# A nanobody interface with a blue copper domain protein

The starting design is a 113-residue nanobody that sits on a loop-rich surface of its target, a blue (type 1) copper domain-containing protein from a Marinimicrobia bacterium.

Target sequence: MISHLEFKLKIFFYFLLIFLFSCDNDDNNDYINSDFIVNVGSYYYNPQHLEIELGQSVRWINSSGFHDVEITSGPISFYLDACSGSCVIGAYTFNQLGTYNYICSISNHAQQGMIGSITVVENIDN

Starting nanobody: DVQLVESGGGLVQPGGSLRLSCAASESISSFHHMAWYRQGPGEQRELVAVIMRSGSTYYADSVKGRFTISRDNAKNMVYLLMSNLRPEDTAVYYCNRNDLAPWGQGTQVTVSS

Backbone model:
């Protein structure tokens, strides 16, 4: 009887752990509905430096040229494929605090100043 | 550091075709993209074509419909198939990831009658 209860409790804890570690990433859903927009063109990100709160999302909208987003330093590294002309480069939802530095890695665009940053801070509960 | 060796250039008549090859010393499948550039006489180096790891491609307007970029990850090769060549395509052609990586020697393409 006691070992049967311990077995059920272990199975329950394993199921609970599975639920706790179940994490679906919906970052691609932000292509249409993001909290912030960074405008992209030759050779800029605007705003170049953006501060957001934990859990907020950013969408990079290209107006001209061929540009990507490559994180060069930060809590997590990710890459958004380049697109040409009027298009959405991509979107990302930031769930870790810190500063993410990024560049356009195409050709010499970073050397021409095509760099940016996102700083993710704790939510302000006022 | 990746070593890049371009080859396949030569002298060709207008309307002709060439296939350029780029051999990399490291696996190209780990790079987000690879590209071909060219530098004509007295000109700055310009982007010609890009192939993304996803397989998506980009071409400069001057070469669209005439040039095709491709890659073979198993052979660690990037290619540029050039068709309907024009005198304006005369240049040294380079492959690279971006301007931050070292350049190879390039391969000369000369289009002349």
């Amino acid at each position: 009887m006691i070992s049967h209860l311990e077995f059920k409790l272990k199975i329950f804890f394993y199921f609970l752990l599975i639920f706790l570690f179940s994490c679906d990433n919906d970052d691609n859903n932000d292509y249409i509905n993001s909290d912030f927009i960074v405008n992209v063109g030759s050779y800029y990100y605007n705003p170049q430096h953006l501060e957001i709160e934990l859990g907020q999302s950013v969408r990079w909208i290209n107006s001209s040229g061929f540009h990507d987003v490559e994180i060069t330093s930060g809590p997590i590294s990710f890459y958004l494929d380049a697109c040409s002309g009027s298009c959405v480069i991509g979107a990302y939802t930031f769930n870790q605090l810190g500063t993410y530095n990024y560049i356009c890695s195409i050709s010499n665009h970073a050397q021409q100043g095509m760099i940016g940053s996102i700083t993710v801070v704790e939510n302000i509960d006022n | 550091d990746v070593q890049l060796v371009e080859s396949g250039g030569g002298l060709v008549q207008p309307g002709g075709s060439l296939r350029l090859s780029c051999a990399a010393s490291e696996s190209i499948s780990s790079f987000h993209h690879m590209a071909w550039y060219r530098q004509g006489p007295g000109e700055q180096r310009e982007l010609v074509a890009v192939i993304m790891r996803s397989g998506s491609t980009y071409y400069a307007d001057s070469v669209k419909g005439r040039f095709t970029i491709s890659r073979d990850n198993a052979k660690n090769m990037v290619y540029l198939l050039m068709s309907n060549l024009r005198p304006e395509d005369t240049a040294v052609y380079y492959c690279n990831r971006n301007d931050l990586a070292p350049w190879g020697q390039g391969t000369q393409v000369t289009v002349s009658s």

Numbering is sequential along each chain and follows no antibody scheme. All structures and binding outcomes here are computed, and none has been checked by experiment.

In CDR1, H32 rests against target E70 and Y79, while H33 touches target I106 and hydrogen bonds to the S105 backbone. In CDR2, V50 and Y58 meet target F66, M52 lies against target Y79, D81 and A82, and S54 hydrogen bonds to D81. Framework Y37 and the CDR3 residues D99 and L100 cover target S107, N108 and Q111. Each variant makes its swaps in the working design, the best nanobody up to that point.

## CDR2 and CDR3

V50->F enlarges a side chain that touches target F66. The variant is predicted to bind far worse. It cannot be placed reliably on the target, so crowding by the ring is only a possible explanation.

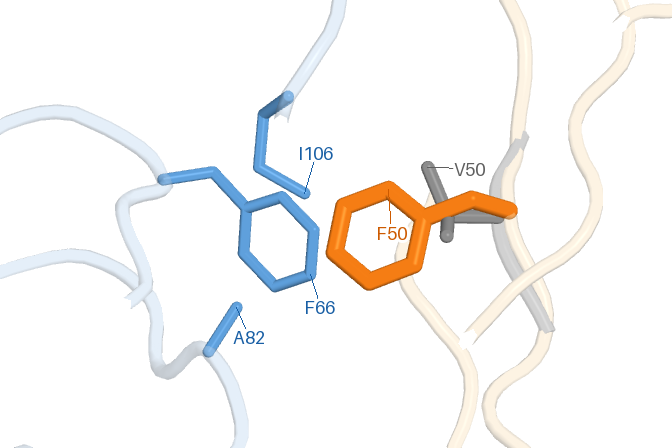
V50->F laid onto the earlier design's pose near target F66, A82 and I106, with the old side chain gray, the new one orange and target residues blue. Only one of the repeated predictions is pictured each time, with dashes for its possible hydrogen bonds; a bond that most other predictions lack is treated as absent in the text.

S54->A + Y58->F + N98->D alters the hydrogen-bond partner of target D81, a ring against target F66, and a residue that grazes target S105 and S107. Together the swaps are predicted to be severely damaging. No dependable binding geometry emerges, and the loss of the hydroxyls cannot be separated from the added charge.

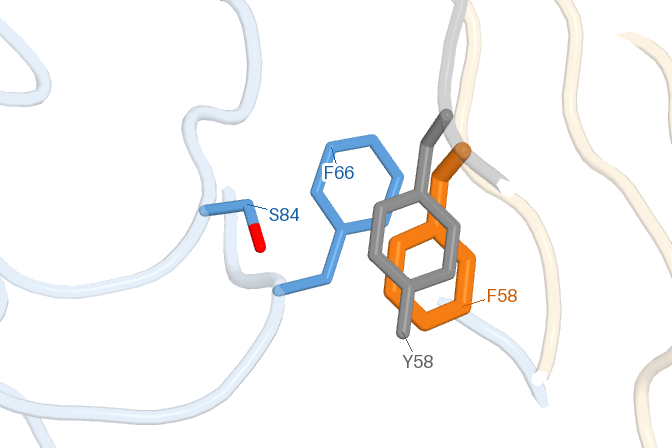
Y58->F with target F66 and S84.

D99->W replaces an aspartate that lies against target S107 and N108 and hydrogen bonds to the backbone of each. This variant is expected to be a much stronger binder and becomes the working design. Tryptophan gives up those bonds but still touches both residues and reaches target Q111, while framework L47 joins in against S107. Burying a broad ring probably outweighs the lost polar contacts.

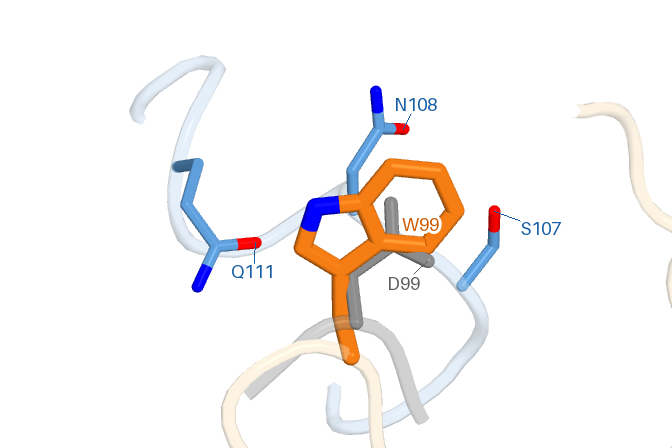
D99->W with target S107, N108 and Q111.

L100->R puts a charge in place of the leucine touching target Q111. The swap is expected to hurt. Although binder M52 picks up target D81, arginine finds no lasting partner, suggesting that a compact nonpolar side chain suits this edge.

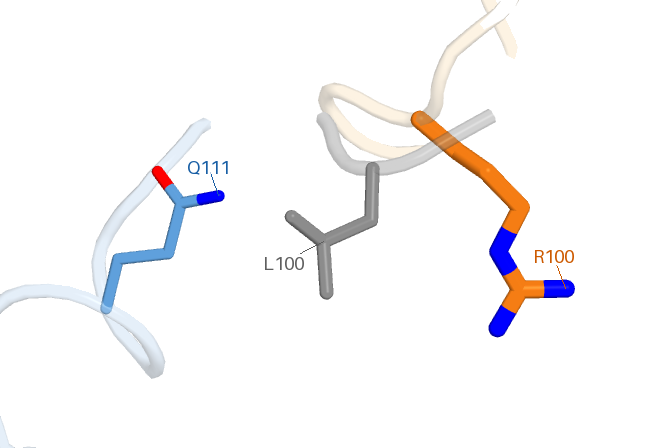
L100->R with target Q111.

F31->L + M52->Q + A101->S changes two residues without stable target contacts and the methionine that now touches target F66, Y79 and A82. The combination is predicted to bind better, and all three swaps are carried forward. Q52 keeps F66 and A82 and hydrogen bonds to the A82 backbone, although the bonds from binder H33 to the target S105 backbone and from binder S54 to target D81 disappear. The new amide bond is a plausible contributor, but this variant does not isolate it.

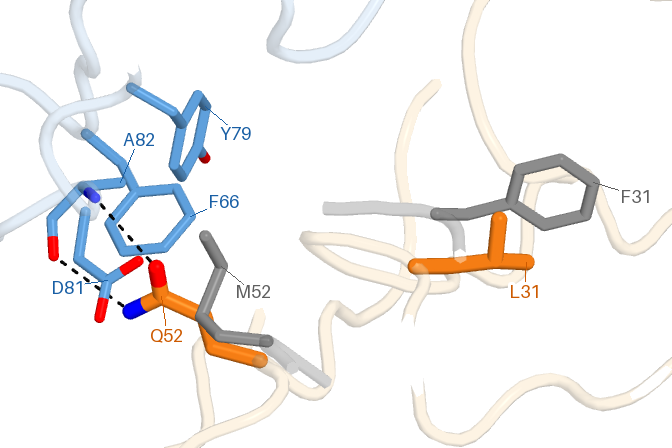
M52->Q and F31->L with target F66, Y79, D81 and A82.

## Around target F66, Y79 and S105

Y58->G removes the side chain lying against target F66. The result is expected to be a far weaker binder. Glycine scarcely reaches F66, and new hydrogen bonds from binder H32, H33 and Q52 apparently cannot make up for the missing ring.

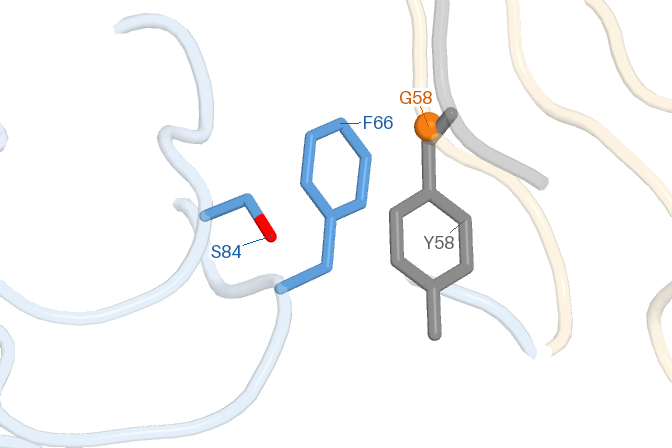
Y58->G with target F66 and S84.

Y58->K exchanges the same partner of target F66 for a flexible, positively charged chain. It is predicted to bind far worse. With no trustworthy model of the complex, one can only infer that lysine is a poor substitute for a flat aromatic face.

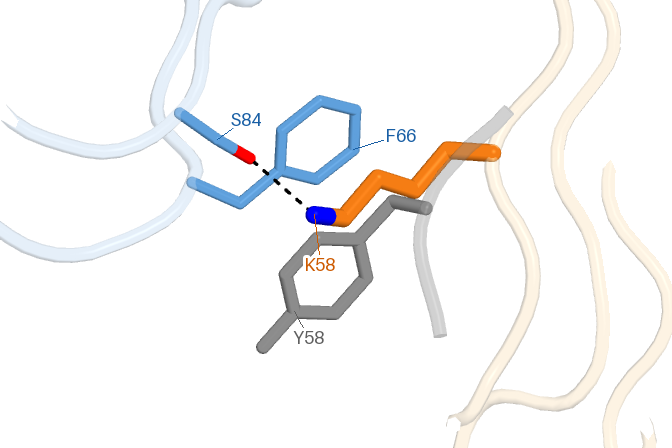
Y58->K with target F66 and S84.

H33->R lengthens a residue that hydrogen bonds to target S105 and touches I106. The swap is predicted to be damaging. Arginine keeps a bond to S105 and forms a salt bridge with target E70, and binder S54 regains its bond to target D81. The I106 contact is lost, however, and an exposed charge pair may be worth less than histidine's close fit.

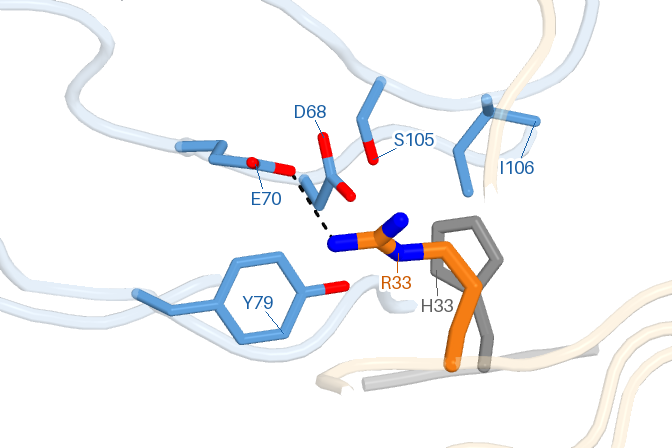
H33->R with target D68, E70, Y79, S105 and I106.

S54->T + Y58->K + N98->A replaces the tyrosine on target F66 along with residues that lightly brush target D81 and S105. This set is expected to hurt badly. No reliable placement is found, as with Y58->K alone, so the lysine may be enough to explain the result.

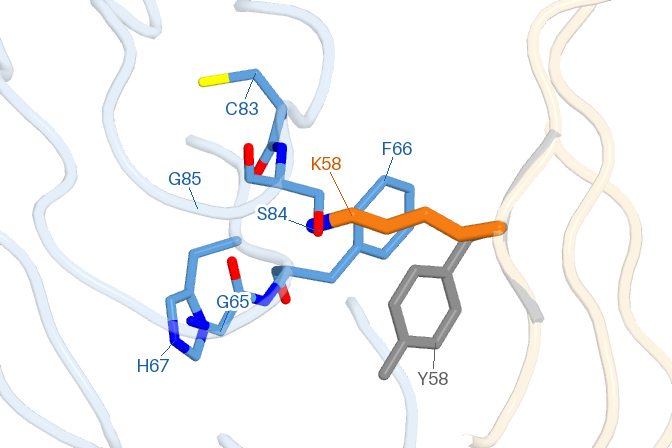
Y58->K laid onto the earlier design's pose, with target G65, F66, H67, C83, S84 and G85.

H33->L puts a nonpolar side chain where histidine engages target S105 and I106. The variant is predicted to bind worse. Leucine cannot form the side-chain hydrogen bond and only skims target D68, Y79, S105 and I106, though binder S54 again bonds to target D81. Taken with arginine, this suggests that position 33 needs polar bonding and snug packing together.

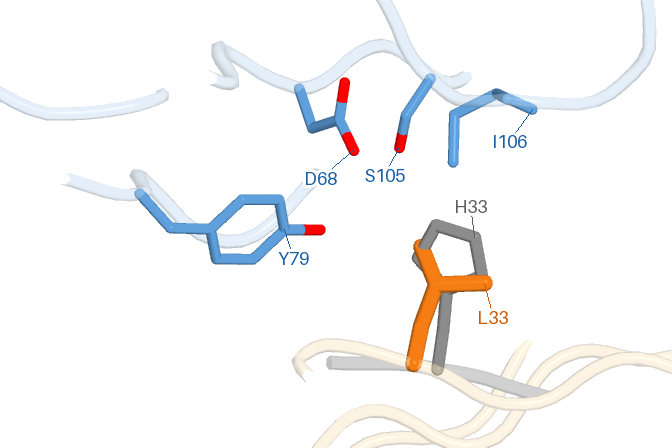
H33->L with target D68, Y79, S105 and I106.

Y58->E offers target F66 a carboxylate in place of a ring. The change is predicted to be highly damaging. Glutamate still touches F66 and even hydrogen bonds to target S84, so contact alone seems insufficient. As with glycine and lysine, the likely cost is lost aromatic packing.

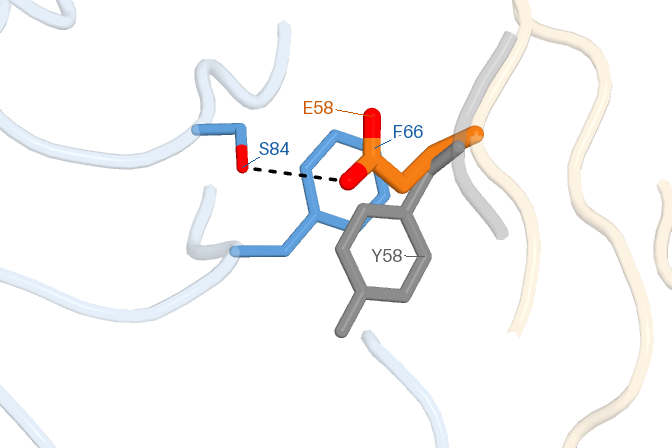
Y58->E with target F66 and S84.

H32->V substitutes a small branched residue for the histidine against target Y79. A much weaker binder is expected. Valine still reaches Y79, but neighbouring H33 shifts its packing from target I106 to S105. The histidine ring may help seat CDR1, a role that added hydrogen bonds from binder Q52 and S54 do not appear to replace.

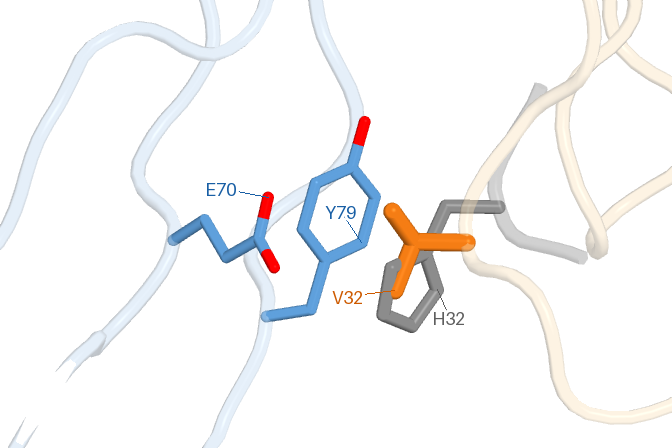
H32->V with target E70 and Y79.

## The CDR3 edge and the other binding loops

W99->D + L100->T + S101->Q changes the tryptophan covering target S107, N108 and Q111, the leucine beside Q111, and a serine with no regular partner. The variant is predicted to bind worse. D99 restores the backbone bond to S107 and binder R97 forms a salt bridge with target E70, but none of the new residues holds Q111, and binder H33 loses its bond to target S105. Reduced CDR3 coverage is a likely cause.

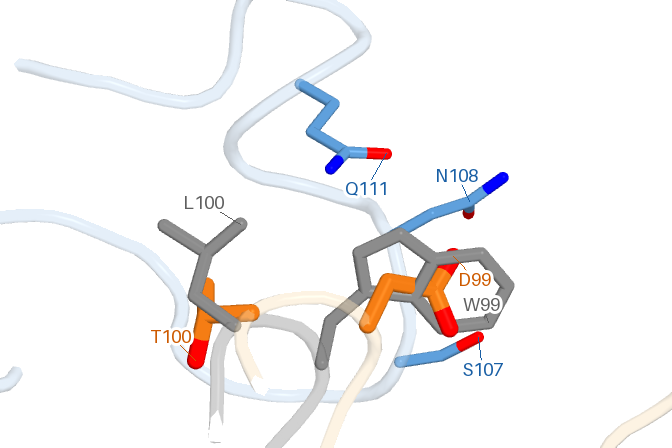
W99->D and L100->T with target S107, N108 and Q111.

L31->F returns the original residue to a position with no persistent target contact. The swap is predicted to be advantageous and enters the working design. Phenylalanine makes no stable contact either, so the interface does not explain the gain. The earlier three-swap improvement therefore probably comes from Q52, S101 or both.

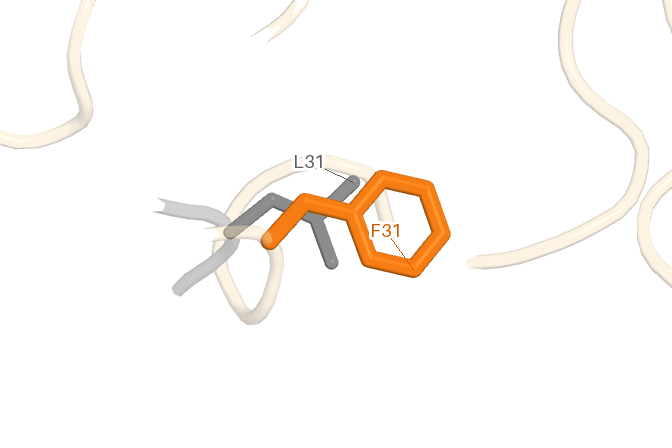
L31->F, with no target residue close enough to be drawn.

H32->V is now made with F31 restored, where the histidine touches both target E70 and Y79. It is predicted to bind far worse. Valine retains only Y79, binder H33 again trades target I106 for S105, and binder Q52 leaves target F66. The repeated pattern supports a role for H32 in positioning its neighbour.

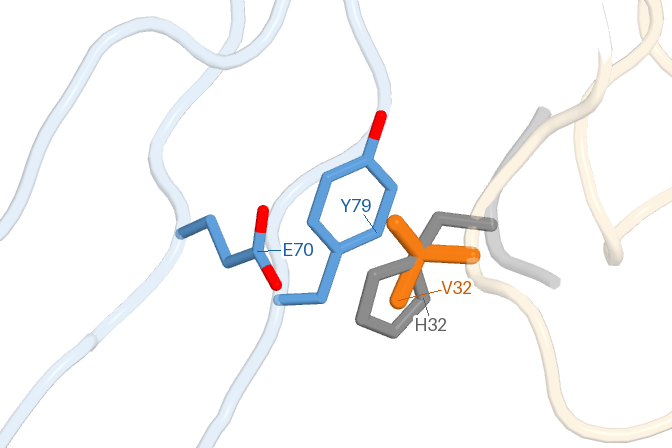
H32->V with target E70 and Y79.

V50->F + Y58->M + L100->D alters two partners of target F66 and one of target Q111. The combination is expected to hurt. F50 touches target F66 and I106, M58 stays on F66, and D100 has no stable contact. Binder H32 loses target E70, and H33 moves from I106 toward E70, Y79 and S105. A ring can thus fit at position 50 in this setting, perhaps at the cost of displacing CDR1, but no single swap can be blamed.

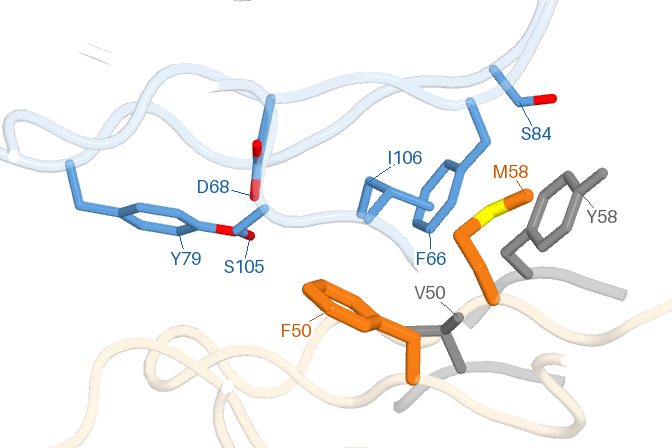
V50->F and Y58->M with target F66, D68, Y79, S84, S105 and I106.

S30->K + W99->D + L100->T changes a serine without a lasting contact and the pair covering target S107, N108 and Q111. These swaps are predicted to be strongly damaging. K30 finds no partner and T100 hardly reaches Q111. Hydrogen bonds from binder D99 and N98 to the target backbone seem a poor exchange for the lost packing.

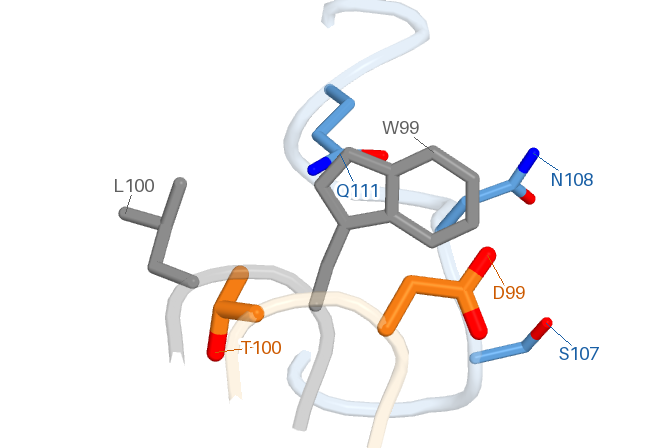
W99->D and L100->T with target S107, N108 and Q111.

W99->D alone removes the ring spanning target S107, N108 and Q111. The variant is expected to be a far weaker binder. Aspartate regains the backbone bond to S107, and binder N98 engages target S105 and S107. However, position 99 no longer reaches Q111, and binder L47 and Q52 lose target S107 and F66, respectively. This mirrors the forward swap and suggests that broad coverage matters more here than extra hydrogen bonds.

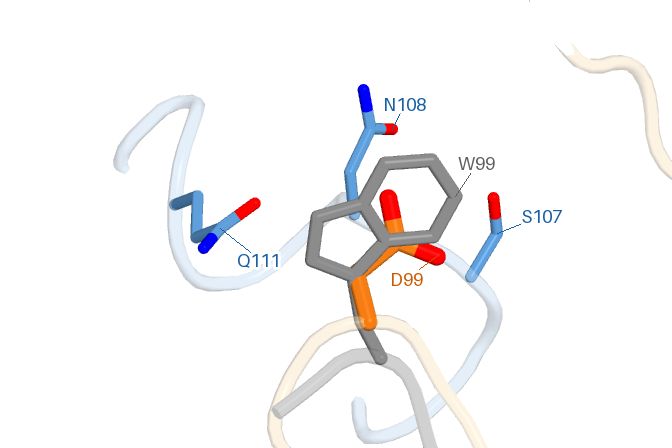
W99->D with target S107, N108 and Q111.

## The whole interface

The best design overall carries M52->Q + D99->W + A101->S. It is predicted to bind far better than the starting nanobody, and its interface is modelled with confidence.

Final nanobody: DVQLVESGGGLVQPGGSLRLSCAASESISSFHHMAWYRQGPGEQRELVAVIQRSGSTYYADSVKGRFTISRDNAKNMVYLLMSNLRPEDTAVYYCNRNWLSPWGQGTQVTVSS

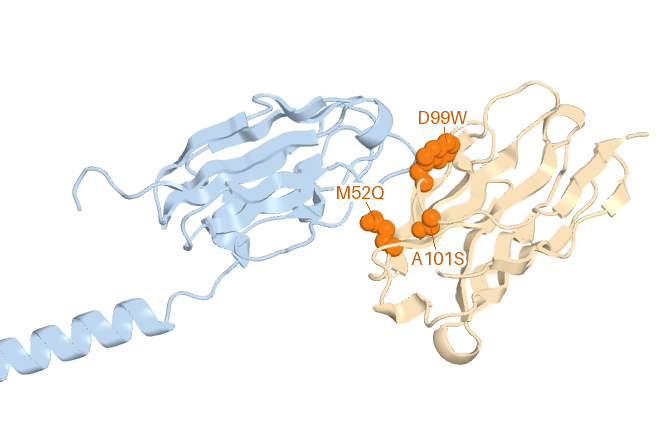
The final complex, with the target pale blue, the binder pale orange and the side chains that differ from the start as orange spheres.

The predictions favor a binder that meets this target with rings at several points. Tryptophan at 99 gives the clearest gain, covering target S107, N108 and Q111 with support from binder L100, Y37 and L47. Tyrosine is preferred at 58, against target F66. Histidines are preferred at 32, against target E70 and Y79, and at 33, which combines a hydrogen bond to target S105 with contact to I106.

Around these positions, the favored design keeps a small valine at 50, a glutamine at 52 bonded to the target A82 backbone, and a serine at 54 bonded to target D81, though the separate value of the last two is untested. Phenylalanine is favored over leucine at 31 despite having no stable contact.

The predictions argue against glycine or a charge at 58, aspartate at 99, arginine at 100, extra bulk at 50, valine at 32, and arginine or leucine at 33. On this surface, a new hydrogen bond or salt bridge is seldom expected to repay the loss of a well-seated ring.